A Worked Example: An Antibody Fv Against a DNA Polymerase Subunit

The target was a putative DNA polymerase III chi subunit, HolC, from Betaproteobacteria, and the binder was an antibody Fv made of a heavy-chain domain (VH) and a light-chain domain (VL).

Target sequence: MSEVVFHTGIAEPLGFACRMLRKAYRQGARVVVTAPASTLVALDRALWTFDERDFVPHLRVSAANAGTAQAARTPIWLVDGEPPADAPDILLNLGGEVPASAARFSRVIEIVGDTPDEAGAARERWRTWKAHGMVPTHHSAAKN

Starting binder: VH: QVQLLESGAELARPGASVKLSCKASGYTFAFSLNQWVRQRPGQGLEWIGAIAVFTGETRYSQKFKGKATLTADTSSSTASMQLSSLASEDSAVYYCARTHQEEKYWGQGTSVTVSS VL: DIQMTQSPSSLSASLGGKVTITCKANQDIDSKLAWYQHKPGKGPRLLIYYADNLDSGISSRFSGSGSGRDYSFSISNLEPEDAATYYCLQSHSPPRTFGGGTKLEIK

The two are predicted to dock like this:
């Protein structure tokens, strides 16, 4: 069964996501990011500027541009809603809903901020991942 | 070695447009970020905007929205900036930069002079 | 936009000396600050990133420090080639913004 790792209590979720995506990109991984639309706008902005010496290649992908050669070549996908069928099989969720296609992902990373509302929503997503047969595990932000 | 070669000096009248180019040589252009900065005479550096070369997506400083239009052509390894509705305050040296995998390179600068 | 107040606007110093330049942001920028050197006829040159990290190949005579809103940049053991204009640049919040610059003359 595939793993879901919850990183909880994250004071700066966007910065944390940027650093994780940079690491994944440098290791040759392909990742689809899901989040609420406003969070994707903020993450996209952060990815453009967070590193003076590097740029993490990424693309907003929807059903309209998912089958393109450009999308296929881009390592980091930012998706509002359900990931397209050809999306990367590593999911980074930044406060979005658990996808209906949850079981297809070989690896899932959940990033959870440090507010009570975010913690509560994350507990609901934890139960949803378990219902899809995934194995959630927990990492506290105190070590990041 | 990567080099960024900028196009030559431009002389224009007020209200005209010019297109500046920045060509990368040597290494891959595909996943680079190209940025544009200017310096007006006697002034400091101003950030204009950036383009993700492979996707064509752009970001602009608010001051330069409608003034600058950034494009890129991966087949020729060229990033371009069109400056429209030129005014005397647009007279400056314009620099391009490339950022890729912990390396940052700058072009030599292109002088634009707008005179009546 | 984040405003970067750079001081001084110019300064003059002797060979072998040390100078310090400051930048103050109008909000916390979480050390997302770079220092650039700019000489006429050349493109800007990255010296320091993330407030205190030297870029590859940059002399340890250059250093940076600071956090929050307040940042400093120093050059020790000044050499003739250090005559240039120096800029800070924040990358915490778009659009990226430069400080006003500091022109350094070596006498």
């Amino acid at each position: 069964m595939s793993e879901v790792v919850f990183h909880t209590g994250i004071a700066e979720p966007l910065g944390f996501a940027c650093r994780m995506l940079r690491k994944a990109y440098r290791q040759g991984a392909r990742v689809v990011v899901t989040a609420p639309a406003s969070t994707l706008v903020a993450l996209d902005r952060a990815l453009w500027t967070f590193d003076e010496r590097d740029f993490v290649p990424h693309l907003r992908v929807s059903a309209a541009n998912a089958g393109t050669a450009q999308a296929a070549r881009t390592p980091i996908w930012l998706v509002d809603g359900e990931p397209p069928a050809d999306a990367p099989d590593i999911l980074l969720n930044l406060g979005g809903e658990v996808p209906a296609s949850a079981a297809r992902f070989s690896r899932v990373i959940e990033i959870v901020g440090d507010t009570p509302d975010e913690a509560g929503a994350a507990r609901e997503r934890w139960r949803t991942w378990k219902a899809h047969g995934m194995v959630p595990t927990h990492h506290s932000a105190a070590k990041n | 070695q990567v080099q960024l070669l900028e196009s030559g000096a431009e002389l224009a009248r007020p209200g005209a447009s010019v297109k500046l180019s920045c060509k990368a040589s040597g290494y891959t252009f595909a996943f680079s970020l190209n940025q544009w900065v200017r310096q007006r005479p006697g002034q400091g550096l101003e950030w204009i905007g950036a383009i993700a070369v492979f996707t064509g997506e752009t970001r602009y400083s608010q001051k330069f929205k409608g003034k600058a239009t950034l494009t890129a052509d991966t087949s020729s390894s060229t990033a371009s900036m069109q400056l429209s509705s030129l005014a005397s305050e647009d007279s400056a040296v314009y620099y391009c930069a490339r950022t890729h995998q912990e390396e940052k390179y700058w072009g030599q600068g292109t002088s634009v002079t707008v005179s009546s | 936009d984040i405003q970067m107040t750079q001081s001084p606007s110019s300064l003059s110093a002797s060979l072998g000396g040390k100078v310090t330049i400051t930048c103050k942001a109008n909000q916390d920028i979480d050390s997302k600050l770079a220092w650039y050197q700019h000489k006429p006829g050349k493109g800007p040159r990255l010296l320091i990133y993330y407030a205190d990290n030297l870029d590859s190949g940059i002399s340890s005579r250059f250093s940076g420090s600071g956090s929050g809103r307040d940042y400093s940049f120093s050059i020790s053991n000044l050499e003739p080639e250090d005559a240039a204009t120096y800029y800070c640049l924040q990358s915490h919040s778009p659009p990226r913004t430069f400080g006003g610059g500091t022109k350094l003359e070596i006498k």

Every structure and every binding effect described here was computed; none was measured. Residues are numbered sequentially along each chain. The design that each step changed is called the template, and at first it was the starting binder.

The first step made one change in VH, E to F at position 102, in the third CDR loop. For the E102F variant, binding to the target was probably poorer, so the template stayed as it was. E102 had formed salt bridges with the target's R26 and R53, lain against both, and paired backbone to backbone with R53. F102 kept the backbone pairing and still lay against both arginines, but the salt bridges were gone. A neutral ring probably could not replace a negative charge facing two positive ones.

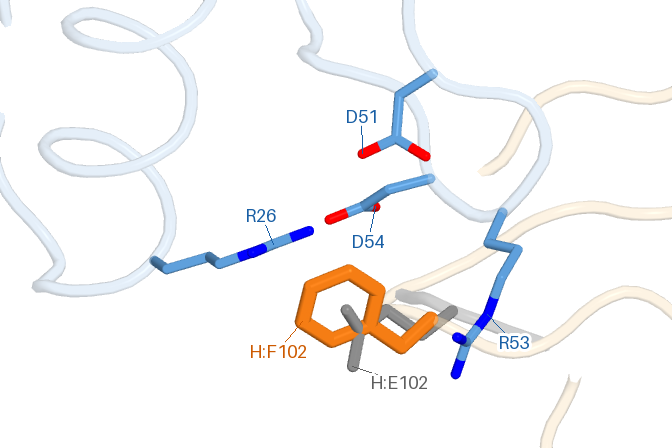
Close-up of VH E102F with the target's R26, D51, R53 and D54; the old side chain is gray, the new one orange and the target's residues blue. Here and below, any dashes link polar atoms that lie close in one sampled model; the text counts only contacts that most of the models share.

The second step made three changes in VL: Y to H at position 50 and D to Y at position 55, both in or beside the second CDR loop, and R to H at position 96 in the third. Should these three be adopted, the target was expected to be held about equally tightly; the template was kept. H50 preserved the side-chain hydrogen bond to the backbone of the target's F50 and also reached D51. Y55 lay against R53 but lost D55's salt bridge to it, and H96 stayed against T49 but lost R96's salt bridge to E52. The new contacts may have offset the lost charge pairs, though the changes were not separated.

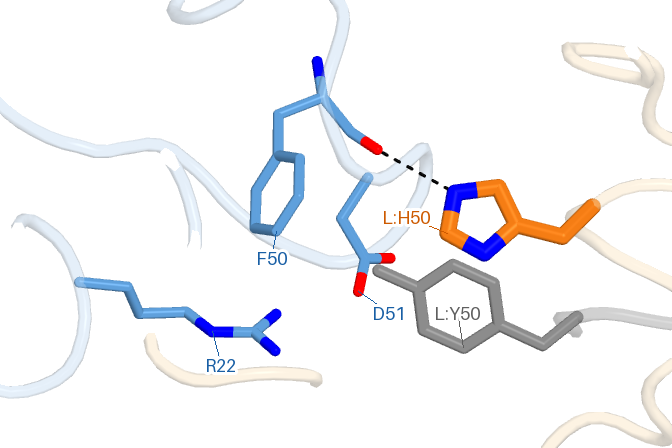
Close-up of VL Y50H with the target's R22, F50 and D51.

The third step changed three VH residues: L to F at position 33 in the first CDR loop, and A to M at position 50 and A to V at position 52 in the second. Predicted outcome of L33F, A50M and A52V together: the complex with the target was strongly destabilized, and the template stood. All three original residues had lain against the target's W48, and L33 and A52 also touched F55. The model could not place any of the replacements with confidence. Each was larger than the residue it replaced, so crowding is a plausible cause, but the step could not say which change mattered most.

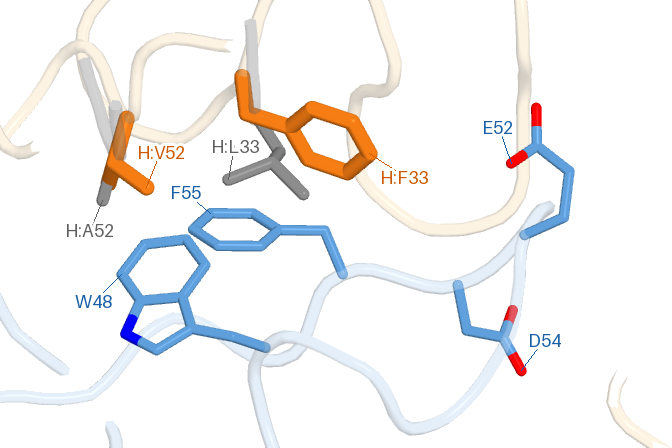
Close-up of VH L33F and A52V with the target's W48, E52, D54 and F55.

The fourth step changed S to Y at position 91 of VL, in the third CDR loop. Bottom line on S91Y: much improved binding, by prediction, and the variant became the new template. The residue's backbone kept its hydrogen bond to the target's T49, while its side-chain contacts moved from T49 to F50 and E52. In VH, F54 shifted away from R73 and onto F55, P57 and H58. The large aromatic ring probably covered more of the target than serine could.

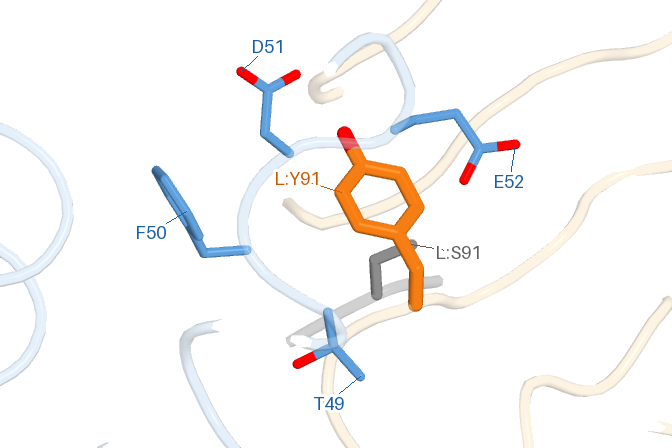
Close-up of VL S91Y with the target's T49, F50, D51 and E52.

The fifth step returned to VH position 33 and made the L to F change alone. As a result of L33F, predicted affinity fell sharply, and the template was unchanged. F33 touched the same target residues as L33 had, W48 and F55, so the list of contacts does not explain the loss. The bulkier, more rigid ring may simply have fitted this spot less well than leucine. On this template, at least, the single change was enough for a large penalty.

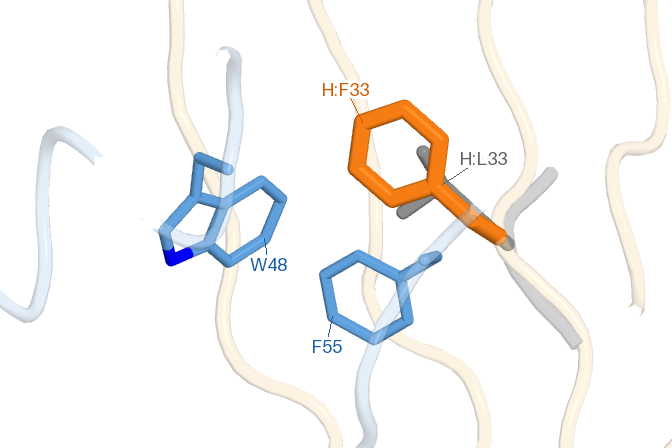
Close-up of VH L33F with the target's W48 and F55.

The sixth step combined E to D at position 102 of VH with two VL changes, K to H at position 32 in the first CDR loop and P to L at position 94 in the third. Carrying E102D, K32H and P94L, the binder was predicted to bind better than the template, and it took over that role. D102 kept the salt bridges to the target's R26 and R53 and the backbone pairing with R53, although it also came near the like-charged D51. H32 still lay against F50, and L94 against T49. Y91 lost its backbone hydrogen bond to T49 and its contact with F50, while VH Q101 gained contact with D54. Keeping the acid at position 102 probably helped preserve the interface, but the source of the gain cannot be assigned to any one change.

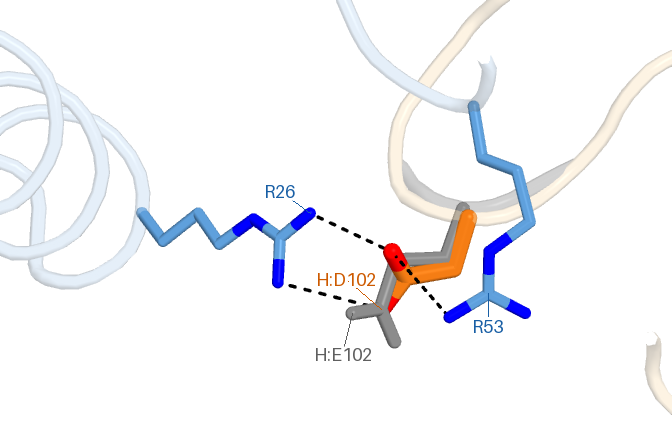
Close-up of VH E102D with the target's R26 and R53.

The seventh step changed R to N at position 59 and E to I at position 103 in VH, and Y to Q at position 49 in VL, a framework residue. For the R59N, E103I and Y49Q variant, binding to the target was probably far poorer, and the template remained. R59 had formed a salt bridge with the target's D44 and lain against W48; N59 made only slight contact with R45 and W48. I103 lost the backbone pairing with R53, and Q49 lost a hydrogen bond to R53 while still resting on it. The missing polar and charged contacts fit the result, but their separate costs are unknown.

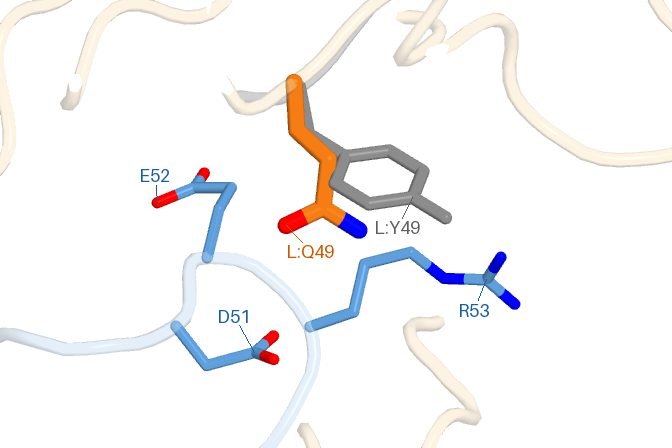
Close-up of VL Y49Q with the target's D51, E52 and R53.

The eighth step made three VH changes: A to M at position 52, T to S at position 55 and T to Y at position 99, the last in the third CDR loop. Should they be adopted, the target was expected to be held much more weakly; the template was kept. M52 added H58 to the existing contacts with W48 and F55, and Y99 added E52 to those with R53 and D54. S55 exchanged contact with L59 for contacts with Q70, including a backbone hydrogen bond. Nearby, Q101 lost its contacts with Y25 and D54. More contacts at the changed positions did not mean a better prediction, perhaps because the larger side chains disturbed their surroundings.

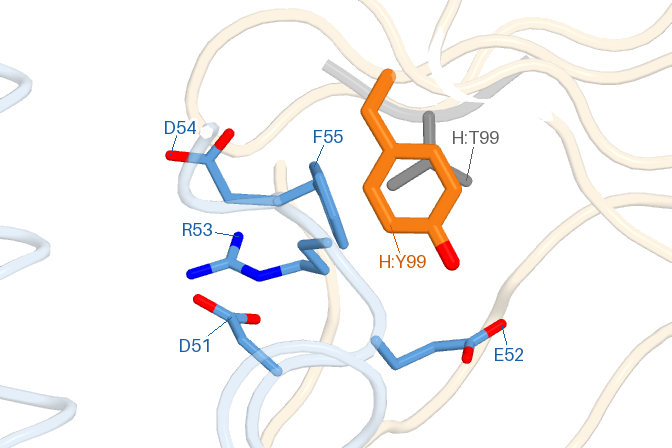
Close-up of VH T99Y with the target's D51, E52, R53, D54 and F55.

The ninth step changed Y to L at position 91 of VL. Predicted outcome of Y91L: the complex with the target was destabilized, and Y91 stayed in the template. Both side chains lay against the target's E52, but VH E103 lost its backbone pairing with R53. Leucine is smaller than tyrosine and has neither a ring nor a hydroxyl, which may be why it served less well here.

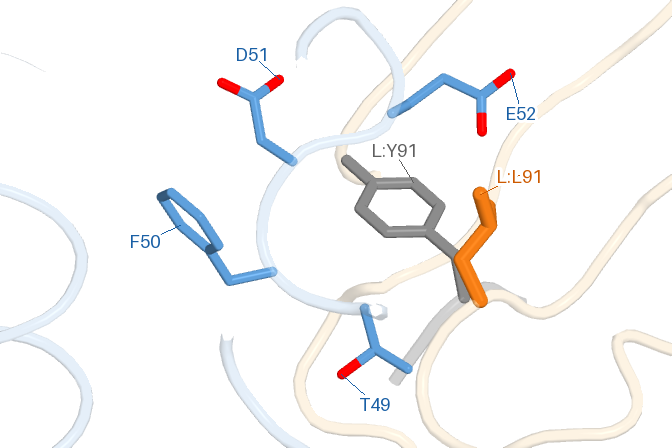
Close-up of VL Y91L with the target's T49, F50, D51 and E52.

The tenth step changed T to M at position 99 of VH. Bottom line on T99M: much poorer binding, by prediction, so the template did not change. T99 had lain against the target's R53 and D54, whereas the model gave no trustworthy position for M99. The longer, more flexible side chain was probably hard to accommodate.

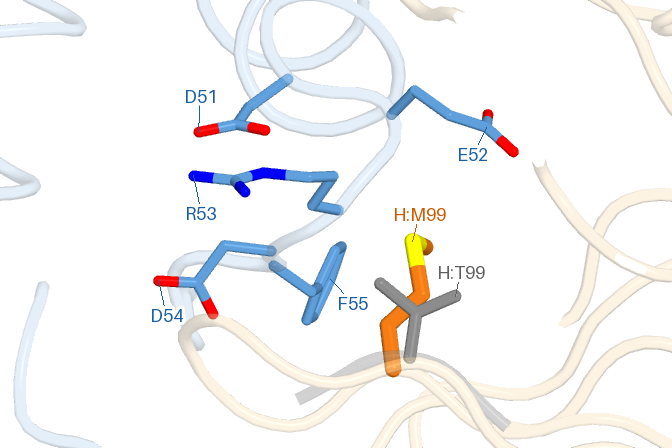
Close-up of VH T99M with the target's D51, E52, R53, D54 and F55.

The eleventh step made three VL changes: Y to V at position 49, L to M at position 89 and L to Q at position 94. As a result of Y49V, L89M and L94Q, predicted affinity decreased, and the template was retained. V49 still lay against the target's R53 and now touched E52, but it could not keep Y49's hydrogen bond to R53. M89 made the same slight contact with E52 as L89, and Q94 stayed against T49. H32 lost its contact with F50. The lost hydrogen bond is a reasonable suspect, not a proven cause.

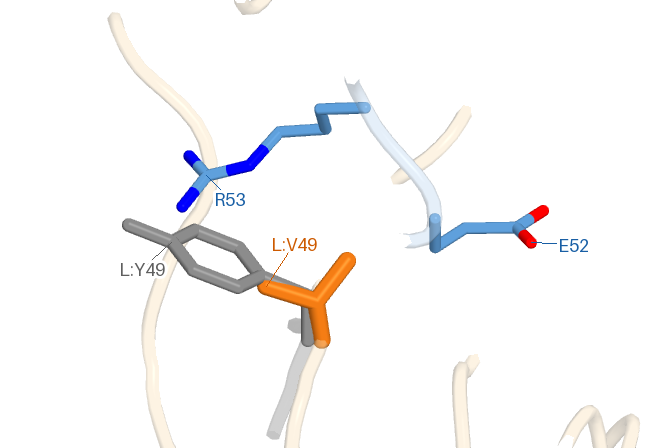
Close-up of VL Y49V, from the three-change variant, with the target's E52 and R53.

The twelfth step tested Y to V at position 49 of VL by itself. Carrying Y49V, the binder was predicted to bind worse than the template, which was kept. Again V49 touched the target's E52 and R53 without the hydrogen bond to R53. This single change was therefore enough to cause a loss, and valine's inability to form that bond is the likeliest reason.

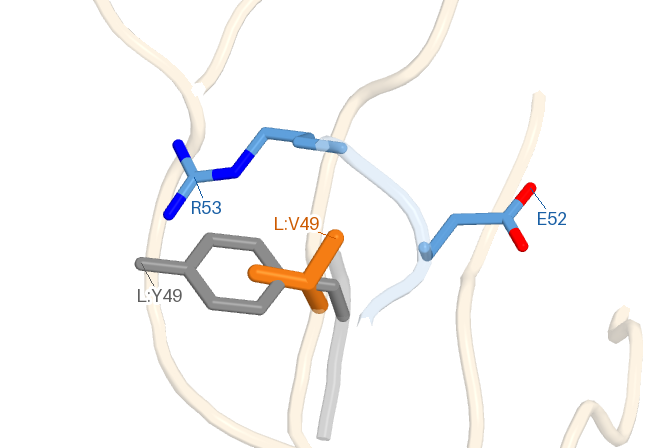
Close-up of VL Y49V, as a single change, with the target's E52 and R53.

The thirteenth step changed F to N at position 54 of VH, in the second CDR loop. For the F54N variant, binding to the target was probably better, and it became the new template. F54 had lain against the target's R73 and T74. N54 instead formed a backbone hydrogen bond to R73 and another hydrogen bond to T74, although E103 lost its backbone pairing with R53. A polar side chain probably suited these polar neighbors better than a greasy ring.

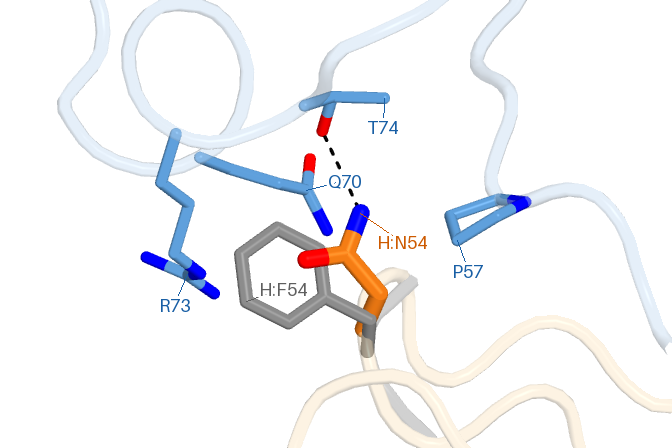
Close-up of VH F54N with the target's P57, Q70, R73 and T74.

The fourteenth step changed L to A at position 33 of VH. Should L33A be adopted, the target was expected to be held more weakly; L33 was kept in the template. A33 still touched the target's F55 but no longer reached W48, even as E103 regained its backbone pairing with R53. Alanine was probably too small to cover the tryptophan.

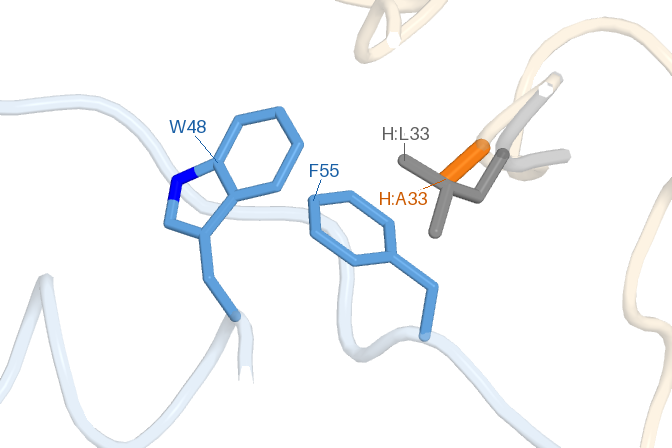
Close-up of VH L33A with the target's W48 and F55.

The fifteenth step changed F to G at position 31 of VH, in the first CDR loop. Predicted outcome of F31G: the complex with the target was left about as stable as before, and the template was not replaced. F31 had lain against the target's P57 and P75, while G31 made only faint contact with Y25, F55 and P57. N54 exchanged its hydrogen bond to T74 for one to the backbone of R73, and Q101 lost its hydrogen bond to Y25. The phenylalanine's contacts probably contributed little overall.

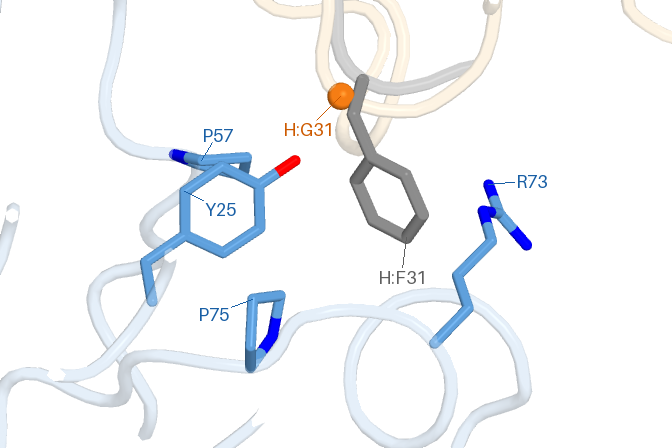
Close-up of VH F31G with the target's Y25, P57, R73 and P75.

The sixteenth step changed three VH residues: A to V at position 30, F to G at position 31 and E to L at position 103. Bottom line on A30V, F31G and E103L: much poorer binding, by prediction, and the template stood. The model placed the whole antibody differently on the target, so single contacts are hard to compare. V30 made slight contact with L59, G31 was only loosely near W48, P57 and H58, and L103 had no lasting contact. Since F31G alone had been nearly neutral, the loss probably came from the other two changes or from the combination.

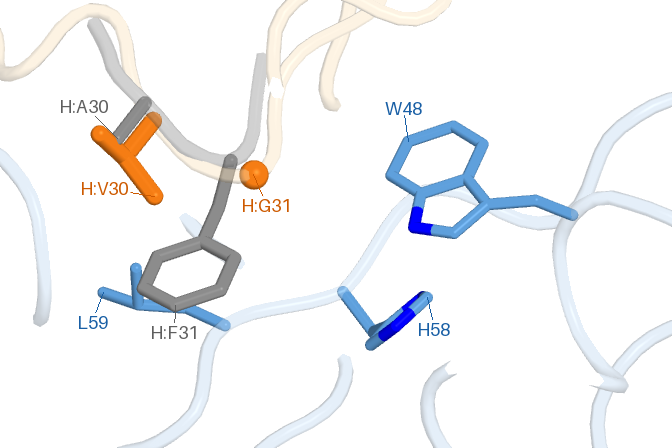
Close-up of VH F31G and A30V with the target's W48, H58 and L59, the old binder laid onto the new pose.

The best design overall was therefore the template set at the thirteenth step. It differed from the starting binder by F54N and E102D in VH and by K32H, S91Y and P94L in VL, and it was predicted to bind far better.

Final binder: VH: QVQLLESGAELARPGASVKLSCKASGYTFAFSLNQWVRQRPGQGLEWIGAIAVNTGETRYSQKFKGKATLTADTSSSTASMQLSSLASEDSAVYYCARTHQDEKYWGQGTSVTVSS VL: DIQMTQSPSSLSASLGGKVTITCKANQDIDSHLAWYQHKPGKGPRLLIYYADNLDSGISSRFSGSGSGRDYSFSISNLEPEDAATYYCLQYHSLPRTFGGGTKLEIK

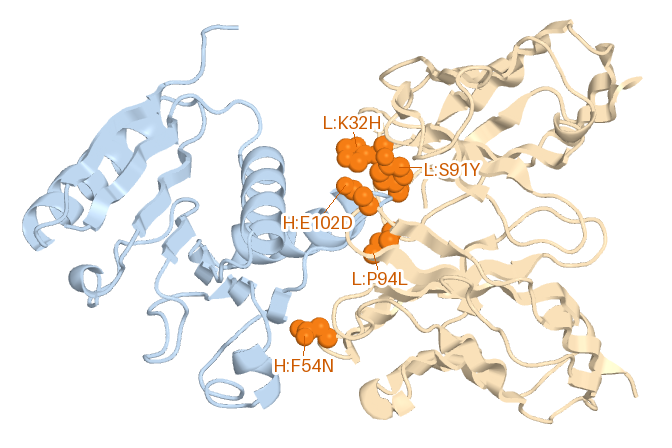
The whole final complex, with the target pale blue, the binder pale orange and the side chains that differ from the start shown as orange spheres.

Taken together, the predictions favor a binder that meets two kinds of surface on this target. Around W48 and F55 they favor a mid-sized greasy side chain at VH position 33: leucine did better than both the larger phenylalanine and the smaller alanine. Alanines at VH positions 50 and 52 look best left small, though larger residues there were tried only alongside other changes. Around R26 and R53 the predictions favor an acid at VH position 102, and a tyrosine at VL position 49 that can hydrogen bond to R53. VL position 91 favors tyrosine over serine or leucine. VH position 54 favors asparagine, near R73 and T74. VH position 99 favors the compact threonine; methionine alone was costly, and tyrosine did badly in company. Arginine at VH position 59, paired with D44, is worth keeping, with the reservation that its loss was never tested alone. VH position 31 appears tolerant, and so do VL positions 50, 55 and 96, at least when changed together. H32 and L94 in VL arrived with D102, so their own value remains open. What to avoid is bulk where the fit is close, and the loss of charged or hydrogen-bonding partners for the target's arginines.